# Fitting a nanobody to a bacteriocin immunity protein

The surface this nanobody covers is a largely helical patch on a bacteriocin immunity protein from Lactobacillus. An isoleucine and a leucine form its hydrophobic middle, with polar and charged side chains around them.

The target sequence: MFFNKKENEAEEAFKKQLETVANDPAVKANAALSNLIEAAVKKVEKSESIRSIASNLDTQLRSNFAENELPKAVISLQLDLARYSAVGANGVVLK

The starting nanobody: QVQLQESGGGLVQAGGSLRLSCAASGNISSFYLMGWYRQAPGKEREFVAAIFRGGSTYYADSVKGRFTISRDNAKNTVYLQMNSLKPEDTAVYYCASATKGYWGQGTQVTVSS

In silico complex, binder last:
């Protein structure tokens, strides 16, 4: 069994980042927000495309929450999601 | 493609001020969220400040009250006004855009005690 080392590294890093955001107290206090982040974690666990996951999550965040509803942890994530959706795995590991 | 270029860094004594600029080659009025990160040697990149297209601003606790982020859509530029600088603010500062995912080369800020 052979794995792409950079893709596996990127998946692990992205999952850890999403889990950290999901565990932020302000995120946990907002069930809709927490559910979106956890769904993205599940997609990484299933090895869905990092580019696709990032694009979808960014769109969902922008569609479902006003600017002032987002905790700082999510705002920081959102800046990264745009990079991940543009360049994929390299955006995660070459940060 | 849009490119981001940071400028305005330099050497300054503690308590001083600097204004960083992030010039974009494209129209920033379409950018949903723009922000600044910083990275000191041997440390992970740290969120500093962000500004939404609608004007809302957010700051890391370590800089709140001292730094101000703003944007000038006519000049395609985002600014970070940094006041009351501390040696702990020493880092390379990077501009970022959430909409397009572009990052610049960074600008060095060094605050001497």

Residues are numbered sequentially along each chain, not by an antibody scheme. All structures here are predicted, and each outcome comes from comparing computed interfaces rather than from measurement.

At the start, the nanobody's L33, Y37, F47 and A98 gather around target L79, while its L33, F52 and Y58 cover target I75. Each step mutates the working design, meaning the best one so far.

## CDR1 and CDR2 over the hydrophobic patch

What happens with L33R and Y59L? L33, in CDR1, rests against target I75, Q78 and L79, while Y59, in CDR2, only grazes target K72. The pair ranks lower and is dropped. No reliable binding position emerges. Burying arginine's charge among hydrophobic side chains is a plausible cost, though Y59L may contribute.

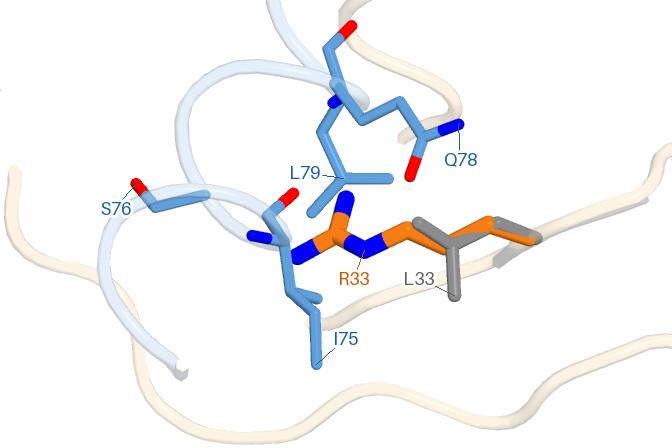
L33R, overlaid on the earlier design's pose near target I75, Q78 and L79, with the old side chain gray, the new one orange and target residues blue. Here and below, any dashes link polar atoms that lie close in one sampled model; the text counts only contacts that most of the models share.

How about G35Y with F52L? G35 in CDR1 is just within reach of target L79, and F52 in CDR2 lies against target E67 and I75. Predicted affinity decreases, so the starting design stays. The variant's placement is uncertain, but tyrosine may crowd a spot that had no side chain, and leucine may fit less well than the ring it replaces.

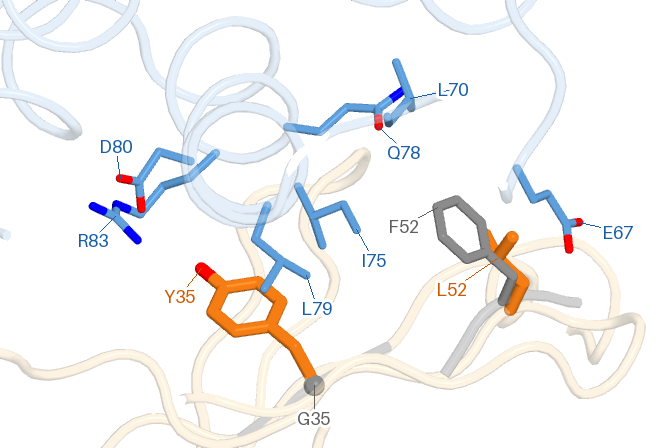
F52L and G35Y, overlaid on the earlier pose, with target E67, I75 and L79 among the residues drawn.

What does A50V do, at a CDR2 alanine that brushes target I75? The modelled interaction gets weaker, and alanine stays. There are no trustworthy new contacts to read, though a branched side chain may need more room than this position offers.

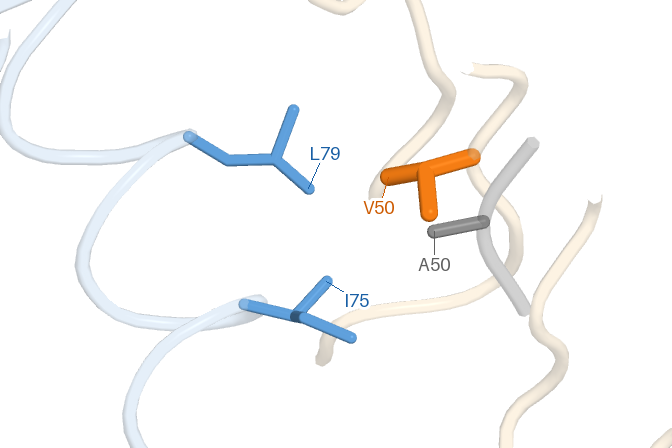
A50V beside target I75 and L79.

## The loops beside E67 and A82

What if G54S and T99G are made together? G54 in CDR2 hydrogen-bonds through its backbone to target E67, and T99 in CDR3 skims target A82. Predicted affinity increases, and both mutations enter the working design. S54 bonds to E67 through its hydroxyl, a natural partner for a carboxylate, while G99 still skims A82. The nanobody's Y32 also gains a hydrogen bond to target D58. Either mutation could be responsible.

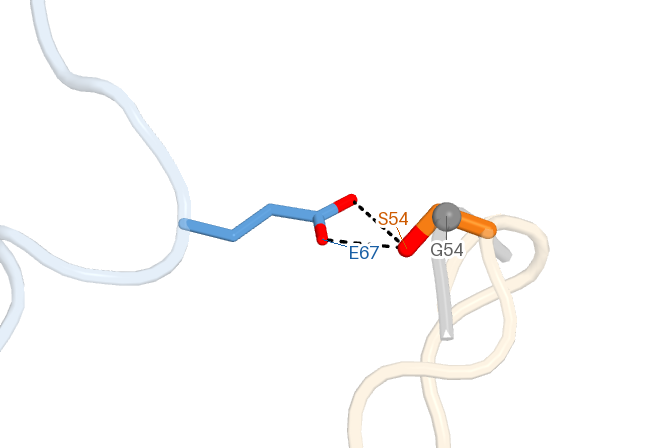
G54S beside target E67.

How does F52L fare alone, replacing the ring that lies on target E67 and I75? It ranks far lower and is set aside. The nanobody can no longer be placed with confidence. Leucine is hydrophobic too, which suggests that hydrophobicity alone does not satisfy this position.

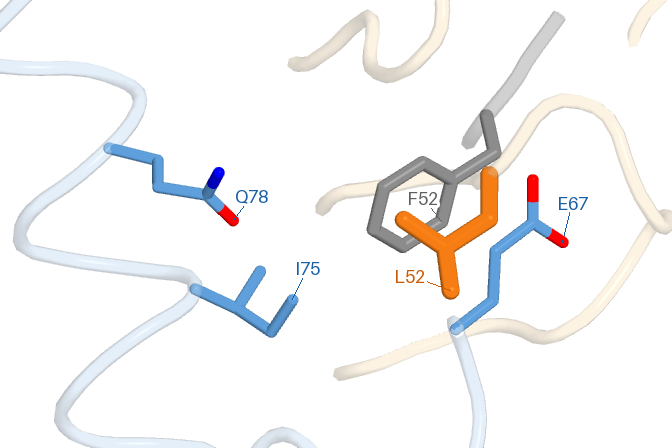
F52L with target E67, I75 and Q78.

## Small residues facing L79

What follows from G35K, which puts lysine where glycine lightly meets target L79? It is expected to reduce affinity sharply, so glycine remains. The binding geometry is unresolved, but a long, charged side chain probably finds neither room nor a suitable partner against that leucine.

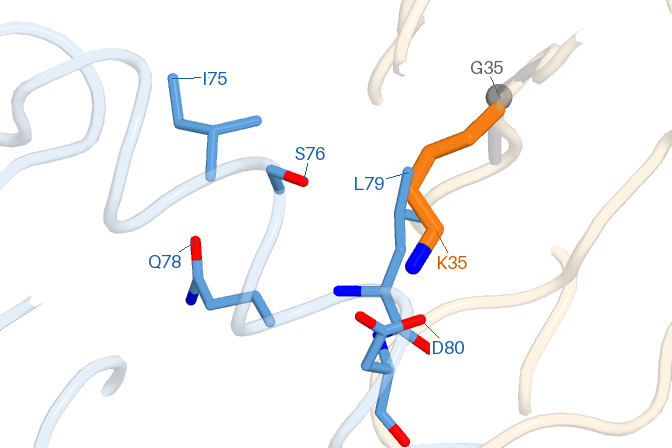
G35K, overlaid on the earlier pose, with target I75, S76, Q78, L79 and D80.

And A96W, at a CDR3 alanine that also has only a fringe contact with target L79? The modelled interaction gets much weaker, and the mutation is discarded. No dependable arrangement is predicted. Tryptophan can pack well with leucine, so its bulk is the likelier problem.

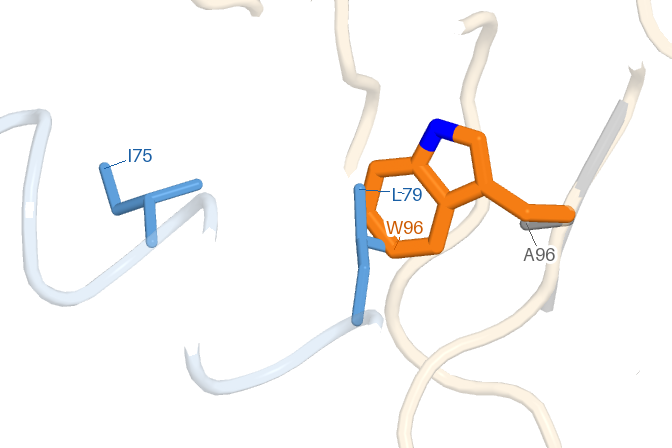
A96W, overlaid on the earlier pose, near target I75 and L79.

What about G35P with Y59T? G35 sits at the edge of target L79, and in the working design Y59 makes a backbone hydrogen bond to target K72. Predicted affinity decreases steeply, and neither is kept. The complex is too uncertain to inspect. Proline restricts the backbone and lacks an amide hydrogen, so it may disturb the strand, but its effect cannot be separated from that of Y59T.

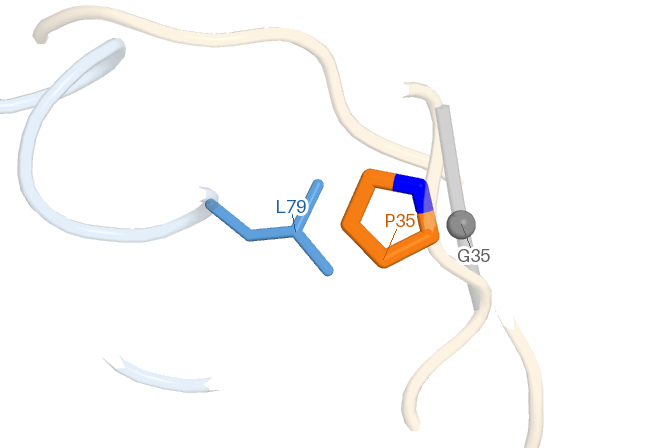
G35P, overlaid on the earlier pose, next to target L79.

Where do G35S and A50L lead? Both original residues graze target L79, and A50 also grazes I75. This variant ranks far lower, leaving the working design unchanged. Again there is no convincing placement. Every variant that enlarges position 35 or 50 has lost ground, which suggests that small residues here let the target helix sit close.

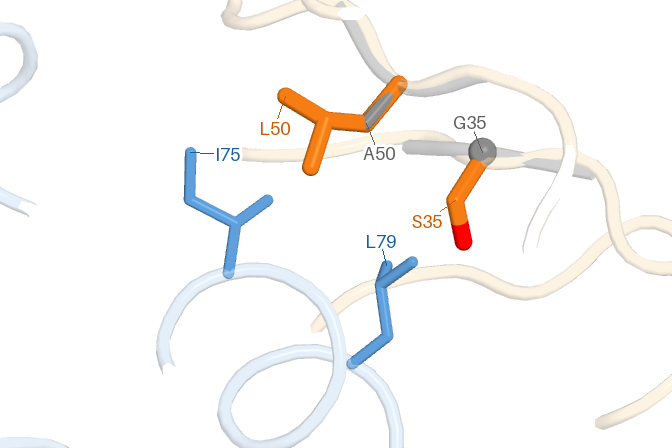
A50L and G35S with target I75 and L79.

## CDR2 along E67 and I75

What is the effect of Y58A? This CDR2 tyrosine leans on target I75 and hydrogen-bonds to the backbone of target E67. The modelled interaction gets much stronger, and A58 is carried forward. Alanine keeps the I75 contact and gives up the hydrogen bond, so the contacts alone do not explain the gain. Perhaps removing the ring lets the surfaces settle together more easily.

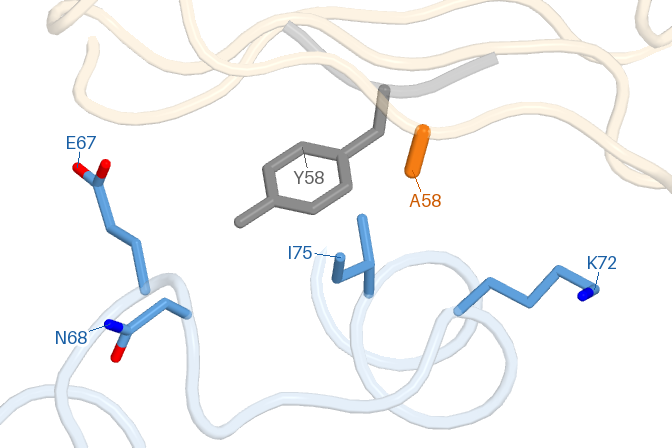
Y58A with target E67, N68, K72 and I75.

With A58 in place, what happens on reversing the earlier pair through S54G and G99T? S54 hydrogen-bonds to target E67, and G99 just reaches target A82. Predicted affinity decreases, so S54 and G99 stay. The restored glycine bonds to E67 through its backbone, and the threonine brushes target R62 and A82. Nanobody F52 gains contact with target L70, and A98 a backbone hydrogen bond to R62, while Y32 loses its bond to target D58. The result supports the earlier pair without revealing which member matters.

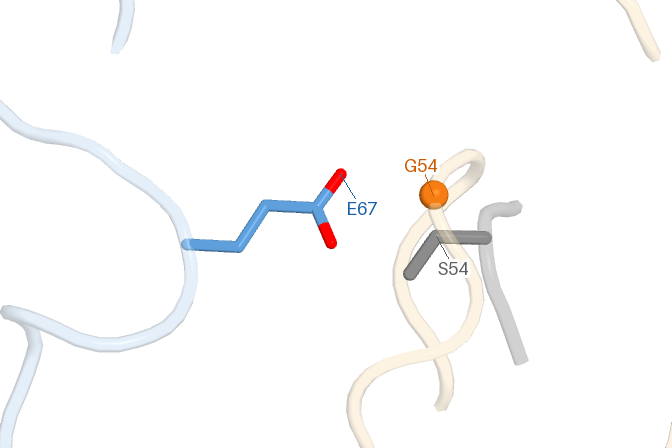
S54G beside target E67.

## CDR1 and CDR3 around L79 and A82

What does M34L change, given that this CDR1 methionine hardly meets target L79? The variant ranks about the same, and the working design keeps methionine. Leucine makes an equally marginal contact. Elsewhere, nanobody F52 and Y102 pick up target L70 and V87 respectively, and Y32 loses its bond to target D58. These shifts may cancel or simply matter little.

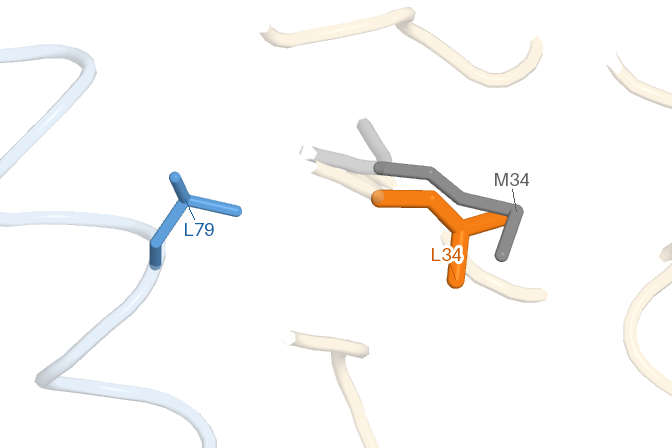
M34L near target L79.

How do L33F and A98M fare together? L33 nestles against target I75, Q78 and L79, while A98 in CDR3 now only skirts target Q78, L79 and A82. They are expected to reduce affinity greatly, and both are dropped. The prediction settles on no clear binding mode. Two larger side chains facing the same stretch of helix may overfill the space.

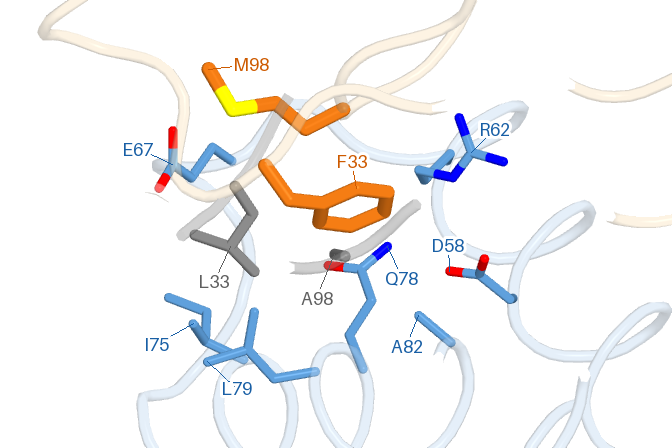
L33F and A98M with target residues including I75, Q78, L79 and A82.

What comes of pairing F52Q with A96V? F52 contacts target E67 and I75, and A96 by now sits against target L79. The modelled interaction gets far weaker, so neither is adopted. Both new residues keep those partners. Nanobody R45 loses a salt bridge with target D80 and meets target K95, while S54 gains a backbone bond to E67 and A58 reaches target K72. The lost salt bridge or crowding by valine could contribute.

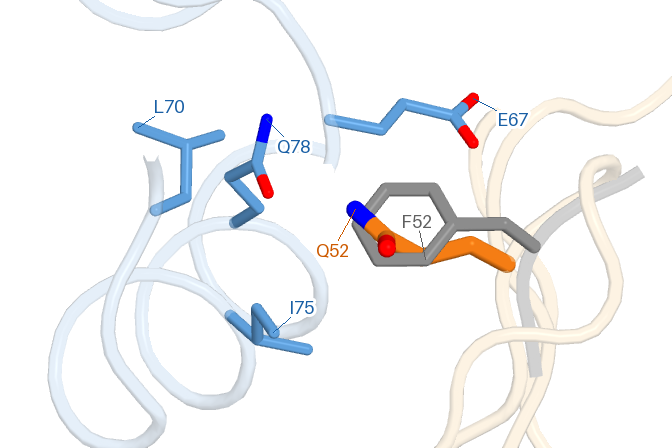
F52Q with target E67, L70, I75 and Q78.

What about S97R, at a CDR3 serine in slight contact with target L79 and A82? Predicted affinity decreases sharply, and serine stays. Arginine touches the same residues just as lightly, F52 gains target L70, and Y32 loses its bond to target D58. Both shifts also accompany the neutral M34L, so the contacts leave this drop unexplained.

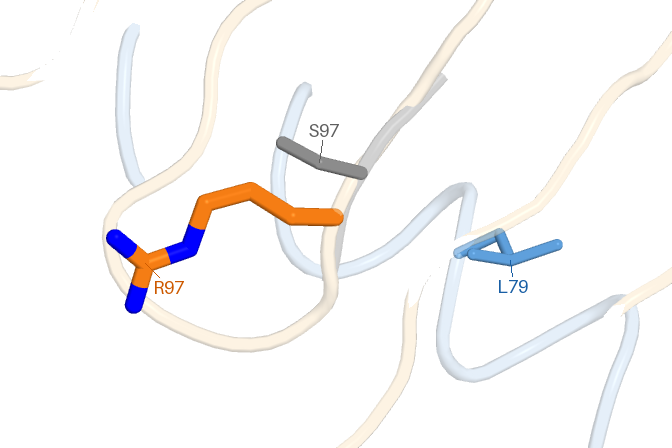
S97R near target L79.

## The CDR2 turn at E67

What happens with F52N and A98G? The F52 ring lies across target E67 and I75, and A98 grazes target Q78, L79 and A82. The pair is expected to enhance affinity greatly, and both join the working design.

N52 stays against E67 and hydrogen-bonds to its backbone, while G98 lightly meets L79 and A82. The backbones of nanobody R53 and S54 now bond to E67, and Y37 bonds to the backbone of L79. Lost are the S54 side-chain bond, the I75 contacts of positions 33 and 52, and the salt bridge from nanobody D61 to target K72. A short amide may let the turn close around E67, and glycine may let CDR3 lie closer, but neither mutation is tested alone.

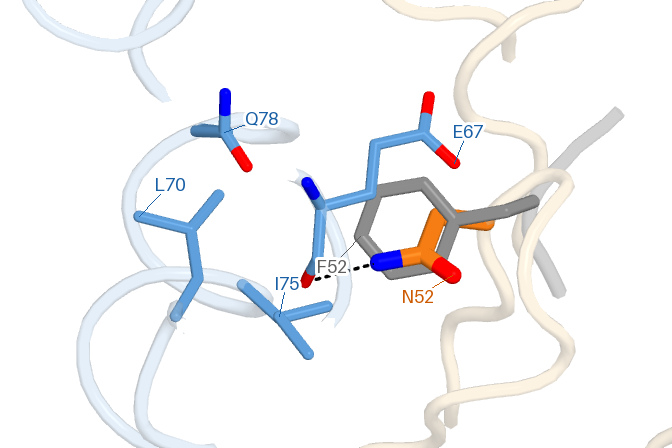
F52N with target E67, L70, I75 and Q78.

How do N52Y and R53H affect this turn, where N52 bonds to the backbone of target E67 and R53 uses its own backbone to bond to that residue? The variant ranks far lower, so N52 and R53 remain. Y52 lies against target E67 and I75 and hydrogen-bonds to Q78, while H53 has no lasting contact. Nanobody Y37, S54 and D61 return to their earlier interactions, and T57 loses a backbone bond to target K72. The likely cost is the disrupted hydrogen-bond network around E67, through either mutation.

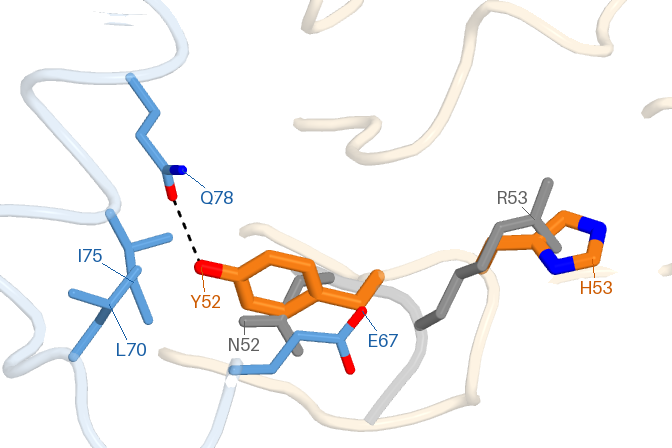
N52Y and R53H with target E67, L70, I75 and Q78.

## The whole interface

The best design carries F52N, G54S, Y58A, A98G and T99G. It ranks far higher than the start, and its interface is predicted with confidence.

Its sequence: QVQLQESGGGLVQAGGSLRLSCAASGNISSFYLMGWYRQAPGKEREFVAAINRSGSTAYADSVKGRFTISRDNAKNTVYLQMNSLKPEDTAVYYCASGGKGYWGQGTQVTVSS

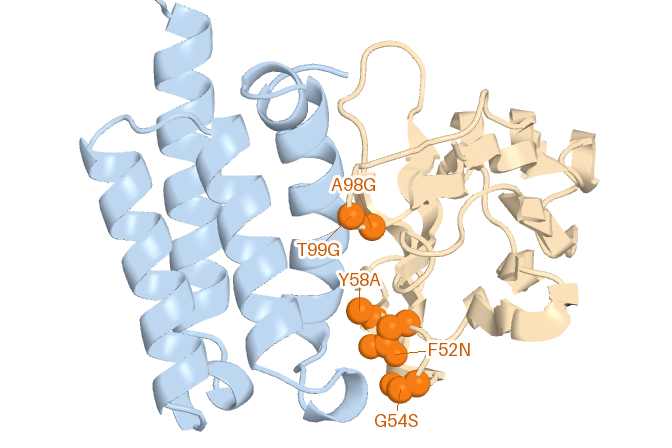
The final complex, with the target pale blue, the nanobody pale orange and side chains that differ from the start as orange spheres.

The predictions favor a close hydrophobic fit around target L79, supplied by nanobody L33, Y37, F47 and A96, with a small A58 against target K72 and I75. Polar contacts surround this core. The nanobody's N52 and the backbones of R53 and S54 hold target E67, its Y37 hydrogen-bonds to target D80, and its R45 forms a salt bridge with that same aspartate. Nanobody Y32 meets target D58 and R62, and the T57 backbone bonds to K72.

The favored side chains are mostly compact: glycine at 35, alanine at 50, 58 and 96, asparagine at 52 together with glycine at 98, and serine at 54 together with glycine at 99. The predictions argue against leucine at 52, long positive side chains at 35 or 97, and added bulk facing target I75 and L79.